The binder here is a 77-residue minibinder, and the target is a STAS domain-containing protein from bacteria. Structures and outcomes alike are computed, not measured, and any predicted effect on binding may turn out to be mistaken.

Target sequence: MENFKQKTLNDVLVITVNLTRATVNESAELKNLLTTKITMQQTKIVADLSQCSSLDSTFIGVLVVSHKELITRGGELKLVEPLEPAKELIHLTGVVKIINTYPTIEKAVKSFDSGIAPKEKEKSDFEDKPGKKVDWDFG

Starting design: NEKKELKKLLKIYLKKYKKKGVKHIAKAIKAALAAIDADDDDEIADALKKAKFYISLKENDPEAYEYLIDIIEKDDN

Structure prediction before any mutation:
């Protein structure tokens, strides 16, 4: 079973992250995959996180640095949004301000066709989630 | 109680991060302290998640951390 499934749609490479938890354990594999594709001049990439409920900072760091590299080459990395609680995390930390994020593969892929509507900055993260349990483990 | 012990720990971490050019980590810790004073459990949780994430990202991937923080700073104006 592969951690990262690849499919090309209208010259957009869609990498589906086939993991419920995408963490440091899989980050080197993702980094190698993305580096290879970028070096081979793939400029339109979607990372589909729709199966992921958990992301850590190492995995997200790979996405952030890969986005930076694609931008310098005139390309872009886009996301399909993950499940909660990972969805809340990327909003709270501002990752969605860097990497344009879409609810579906179809919308993410189509966003390359128009060349418009990078996710406009409407507001910082807003927090109207009720009843969130407190995790006070800070050490 | 738990909030009192958390507040003590956060003050220690605030001293660590206040003067080292890691103002976004310090800002998240200050937000957690303010949320404790306001007895706002949701805001405590959010501020701690933010602080943990930025600390971990800076330690594990400084390039990603700097890129993220630079963009967030431009948006906070």

In the modelled complex, the binder's first helix lies against the target's tail, where K3 and L6 touch W136 while L9, L10 and Y13 touch F138. Its third helix runs through the middle. There, binder F53 sits among target S57, I60, L89 and T93, and binder D46 and K49 pair with target K132 and E88, their opposite charges. The fourth helix covers target V64, K68 and I98, largely through Y67, L68 and I71.

Each step below tests one or more swaps on the parent, meaning the best design so far. The starting design is the first parent.

## Step 1: positions 2, 53 and 71

What happens with E to L at position 2, F to W at position 53 and I to L at position 71, all together?

The variant underperforms the parent in silico by a wide margin. W53 keeps F53's neighbors on the target and adds V95, and L71 still rests on I98. L2 finds no lasting partner. Meanwhile the first helix loses ground: K3 and L6 leave W136, and L9 leaves F138. One possible reason is that tryptophan is too large for the space that phenylalanine fills, though the swaps are not separated.

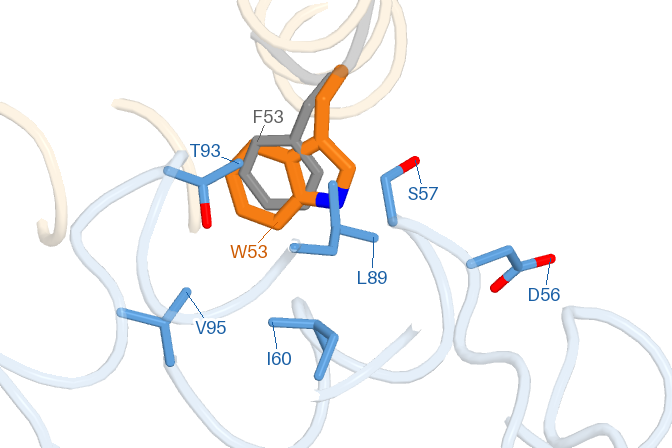
F to W at position 53 (old side chain gray, new one orange), with target residues S57, I60, L89, T93 and V95 in blue. Only one of the repeated predictions is pictured each time, with dashes for its possible hydrogen bonds; only those that persist from model to model count as bonds in the text.

## Step 2: positions 53, 54 and 67

Can the middle of the interface take F to M at position 53, Y to E at position 54 and Y to K at position 67?

In silico, this trio falls far short of the parent. The model settles on no reliable arrangement, so the new contacts cannot be read. What is at stake is clear from the parent: F53's packing, Y54's side-chain hydrogen bond to the backbone of target T93, and Y67's hydrogen bond with target H67. All three swaps remove an aromatic ring, which may be part of the problem.

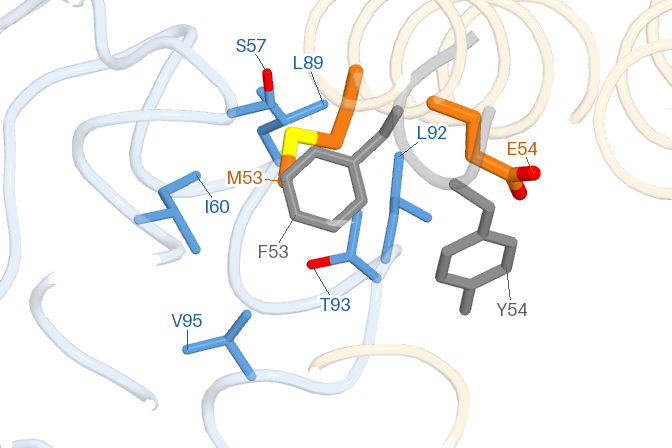
F to M at position 53 and Y to E at position 54, near target residues S57, I60, L89, L92, T93 and V95.

## Step 3: positions 51, 53 and 57

What if the third helix is trimmed, with A to G at position 51, F to L at position 53 and L to S at position 57?

The trimmed variant underperforms heavily in silico, and again its placement is too uncertain to interpret. In the parent, A51 touches target F138, F53 fills its spot by I60 and L89, and L57 covers target S57. Every swap here makes a side chain smaller, so lost nonpolar surface is a plausible cause. Glycine also tends to loosen a helix, and the step cannot tell these effects apart.

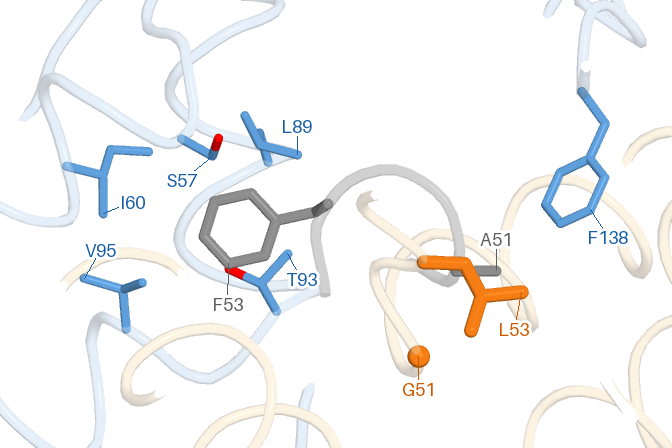
F to L at position 53 and A to G at position 51, laid onto the earlier design's pose, near target residues S57, I60, L89, T93 and F138.

## Step 4: positions 53 and 60

Does a polar side chain work in the middle, with F to N at position 53 and N to Y at position 60?

This pair underperforms the parent in silico. N53 still reaches L89 and T93 but no longer touches S57 or I60. Y60 lies against T58, where N60 had made a hydrogen bond. Elsewhere the contacts are reshuffled: E2 gains a hydrogen bond with W136 and D42 meets K132, while I44 and L48 let go of W136. Asparagine is smaller and more polar than phenylalanine, which probably suits I60 and L89 less well.

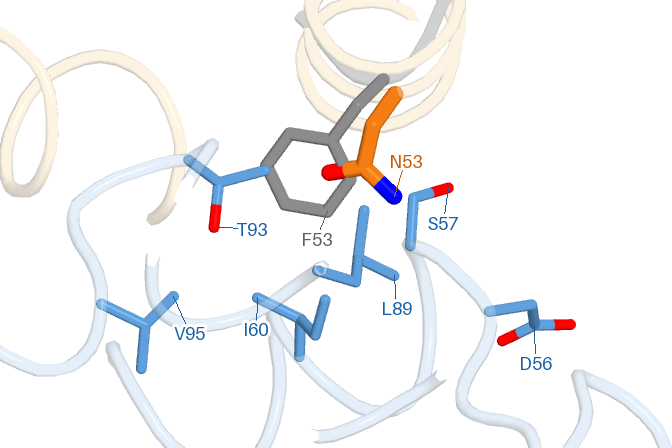
F to N at position 53, near target residues S57, I60, L89, T93 and V95.

## Step 5: positions 53 and 61

Is a gentler change tolerated, with F to Y at position 53 and D to E at position 61?

The model says no: the variant underperforms in silico by a large margin. Y53 touches the same target residues as F53 did, and E61 even settles against T58 and G61. The one listed loss is N60's hydrogen bond with T58. Tyrosine adds a polar hydroxyl to the ring, which may be unwelcome beside I60 and L89, but the contacts alone do not account for so large a drop.

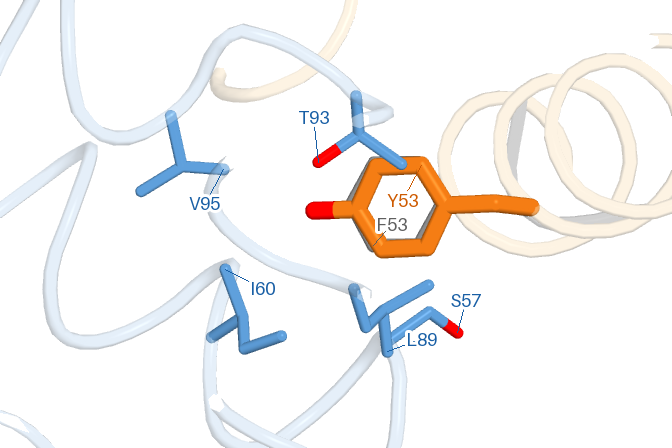
F to Y at position 53, near target residues S57, I60, L89, T93 and V95.

## Step 6: positions 13 and 56

How much rests on the first helix's aromatic residue? The swaps are Y to K at position 13 and S to D at position 56.

The variant roughly ties with the parent in silico, so neither swap is carried forward. K13 loses Y13's hold on F138, and D56 drops the hydrogen bond S56 made with target S57. K3 and L48 also lose tail contacts, as does K52. The level result hints that these tail contacts are partly expendable, although one swap could be masking the other.

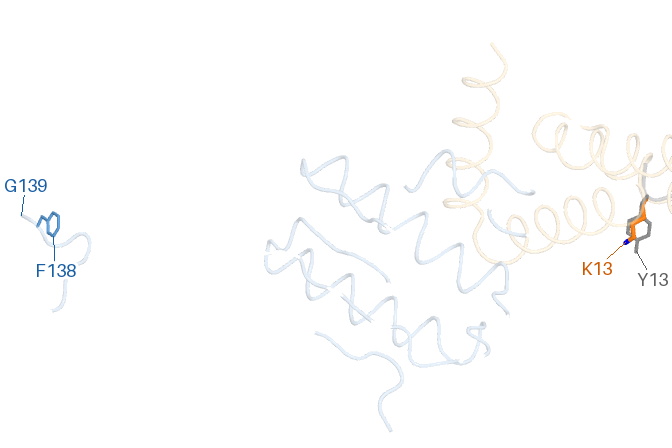
Y to K at position 13, near target residues F138 and G139.

## Step 7: positions 49 and 57

Can larger side chains improve the third helix, with K to R at position 49 and L to F at position 57?

Together they underperform the parent by a wide margin in silico. R49 keeps the salt bridge with E88, adds a hydrogen bond to the backbone of P85 and moves from L92 to L89. F57 spreads over S57, G61 and V64. The binder shifts, however, and E63 and A64 lose V65 and G61. The extra bulk of F57 may be what displaces the fourth helix. More contact at a swapped residue does not guarantee a better prediction.

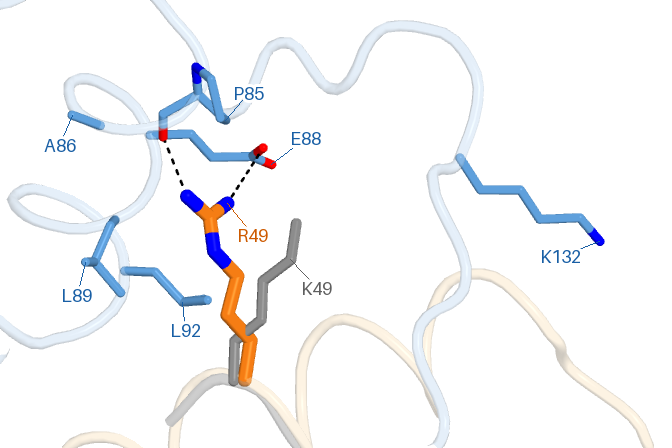
K to R at position 49, near target residues P85, E88, L89, L92 and K132.

## Step 8: positions 6 and 48

What do L to F at position 6 and L to E at position 48 do to the grip on the target's tail?

In silico the pair underperforms the parent. Neither F6 nor E48 holds a steady contact, where the two leucines had shared W136 and L48 had also touched F138. The pose moves, and K3, L9 and L10 come away from the tail as well. Placing a negative charge at 48, where leucine met aromatic rings, is a likely handicap, but the part played by F6 is unresolved.

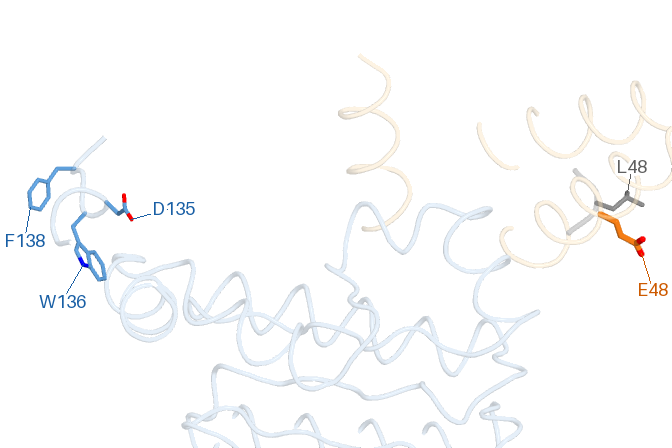
L to E at position 48, near target residues D135, W136 and F138.

## Step 9: positions 3, 45 and 57

Does F at position 57 fare differently in other company? Here L to F at position 57 joins K to R at position 3 and A to V at position 45.

The trio far underperforms the parent in silico. F57 reaches G61 and V64 but leaves target S57, while R3 and V45 touch nothing steadily. The pose shifts, and L6, L9 and L10 lose the tail. As in step 7, a bulkier ring at 57 coincides with a moved binder, which suggests that it fits poorly there.

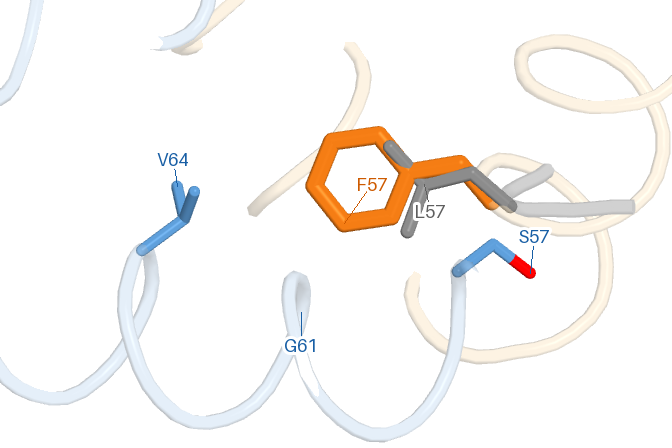
L to F at position 57, near target residues S57, G61 and V64.

## Step 10: positions 3 and 46

Does one extra carbon matter in an acidic side chain? The swaps are K to L at position 3 and D to E at position 46.

This variant underperforms the parent in silico. E46 has the same charge as D46 and still touches L92, yet its salt bridge with K132 is gone. L3 loses W136, and L6, I44 and L48 do too. Losing the charge pair may contribute, since the longer side chain places its charge differently, but the loosened tail is an equally good suspect.

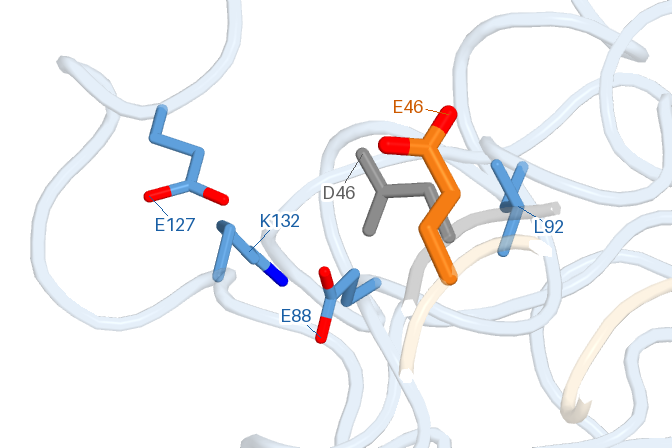
D to E at position 46, near target residues E88, L92 and K132.

## Step 11: positions 67 and 68

What follows from moving the hydroxyl along the fourth helix, with Y to F at position 67 and L to Y at position 68?

The prediction drops sharply, and the pair far underperforms the parent in silico. F67 cannot make Y67's hydrogen bond with H67, and it leaves I98. Y68 gains hydrogen bonds to the backbone of T93 and G94, and D76 gains a salt bridge with K97. Against that, K3, L6 and L9 lose the tail. The missing hydroxyl at 67 may weigh more than the new bonds at 68.

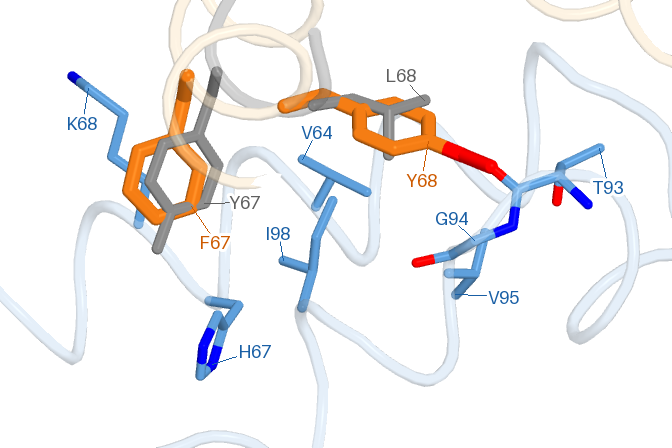
L to Y at position 68 and Y to F at position 67, near target residues V64, H67, K68, T93, G94 and I98.

## Step 12: positions 2, 22 and 29

What about swaps mostly at the margins: E to K at position 2, V to A at position 22 and I to L at position 29?

The trio outperforms the parent in silico, and all three swaps are carried forward. The listed contacts do not show why. K2 and A22 touch nothing steadily, L29 gives up I29's contact with F138, and N60 loses its hydrogen bond with T58. The benefit may lie within the binder itself, but that is only a guess.

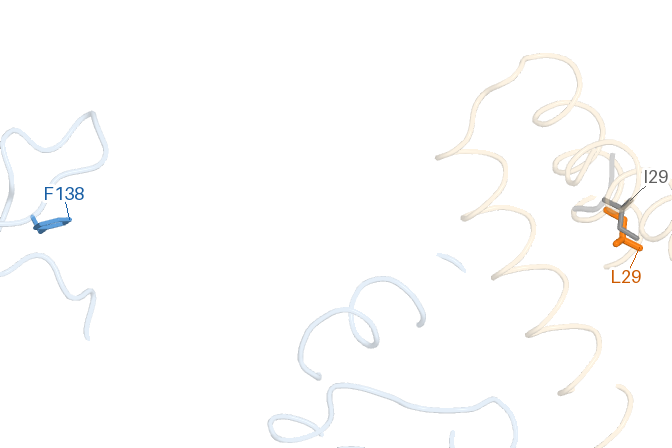
I to L at position 29, near target residue F138.

## Step 13: positions 56, 67 and 72

With the new parent, can the fourth helix be made greasier? The swaps are S to T at position 56, Y to F at position 67 and I to W at position 72.

The result underperforms the parent in silico. F67 keeps V64, K68 and I98 but again lacks the hydrogen bond with H67. T56 touches target S57 without the hydrogen bond S56 made, and W72 trades G94 for K97. Polar partners left unsatisfied are a reasonable explanation.

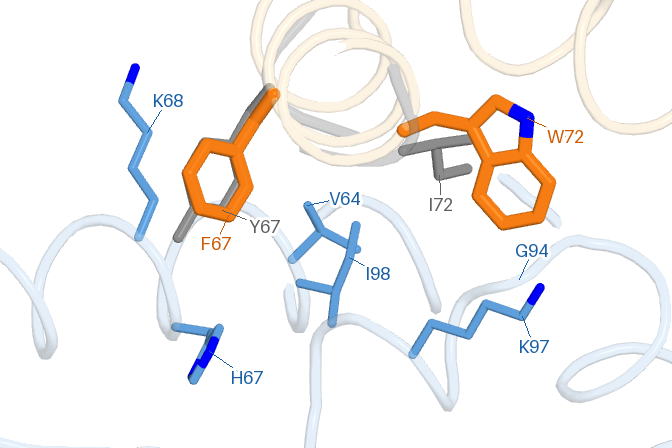
Y to F at position 67 and I to W at position 72, with the old binder laid onto the new pose, near target residues V64, H67, K68, G94, K97 and I98.

## Step 14: positions 56 and 68

Will more polar side chains help, with S to H at position 56 and L to N at position 68?

By a wide margin, the variant underperforms in silico. H56 keeps the hydrogen bond with target S57 and adds packing. K2 reaches W136, and I44 and A45 reach V134. N68 still touches I98, but A64 leaves V64. Asparagine is a polar match for nonpolar I98, a likely weakness.

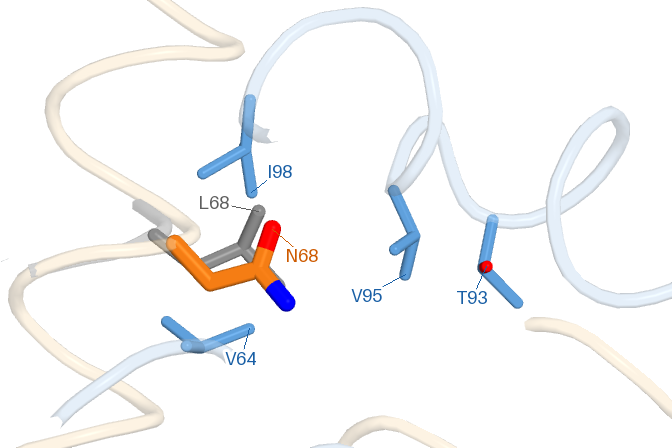
L to N at position 68, with the old binder laid onto the new pose, near target residues V64, T93, V95 and I98.

## Step 15: positions 9 and 24

What do L to Q at position 9 and H to Q at position 24 change, when neither parent residue touches the target?

The pair outperforms the parent in silico, and both swaps are kept. Q9 only grazes F138 and G139, and Q24 stays clear of the target. K2 gains W136, while I44 and A45 gain V134. Those same gains accompany the drop in step 14, so they cannot be the whole story. Polar glutamine may simply suit these lightly used positions.

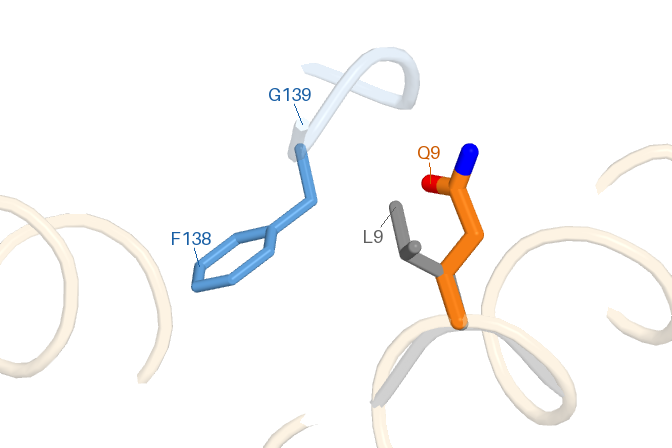
L to Q at position 9, with the old binder laid onto the new pose, near target residues F138 and G139.

## Step 16: positions 50, 57 and 64

Is there room for tyrosines, with K to T at position 50, L to Y at position 57 and A to Y at position 64?

The variant far underperforms the parent in silico, with no dependable placement to examine. The parent has K50 on L92, L57 on S57, and small A64 against G61 and V64. Tyrosine is much larger than alanine, so crowding is a fair inference.

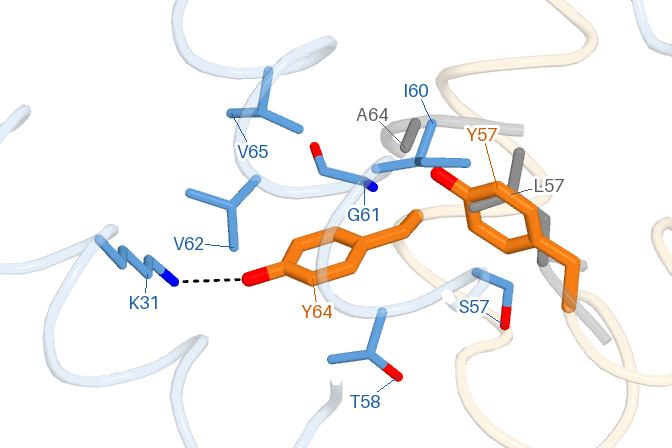
A to Y at position 64 and L to Y at position 57, near target residues S57, T58, I60, G61 and V65.

## Where the design ends up

The overall best is the design from step 15, which carries K2, Q9, A22, Q24 and L29. It outperforms the starting design in silico by a large margin.

Final design: NKKKELKKQLKIYLKKYKKKGAKQIAKALKAALAAIDADDDDEIADALKKAKFYISLKENDPEAYEYLIDIIEKDDN

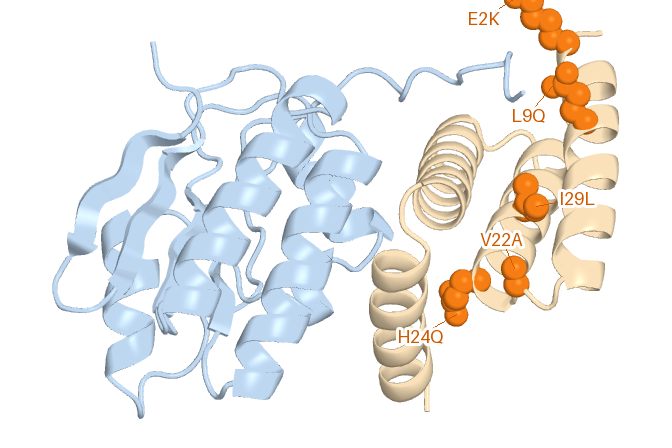
The whole final complex, with the target pale blue, the binder pale orange and the side chains that differ from the start as orange spheres.

## What this target wants from a binder

The predictions favor phenylalanine at binder position 53, beside target S57, I60, L89 and T93. W, M, L, N and Y all appear there in losing variants, though always with other swaps. Leucine looks best at 57, where S, F and Y each appear in steps that fall far short.

On the fourth helix, the predictions favor tyrosine at 67, which combines packing with a hydrogen bond to H67, a nonpolar leucine at 68 by I98, and a small alanine at 64 by G61. Nearby, D46 and K49 are worth keeping for their charge pairs with K132 and E88, with the evidence for D46 less certain.

Against the tail, nonpolar residues such as L6, L10 and L48 suit W136 and F138, and an acid at 48 is best avoided. Y13 seems less critical. Lightly used positions such as 2, 9, 22 and 24 look like good places for change. Above all, avoid adding bulk or polarity to the packed center just to collect contacts.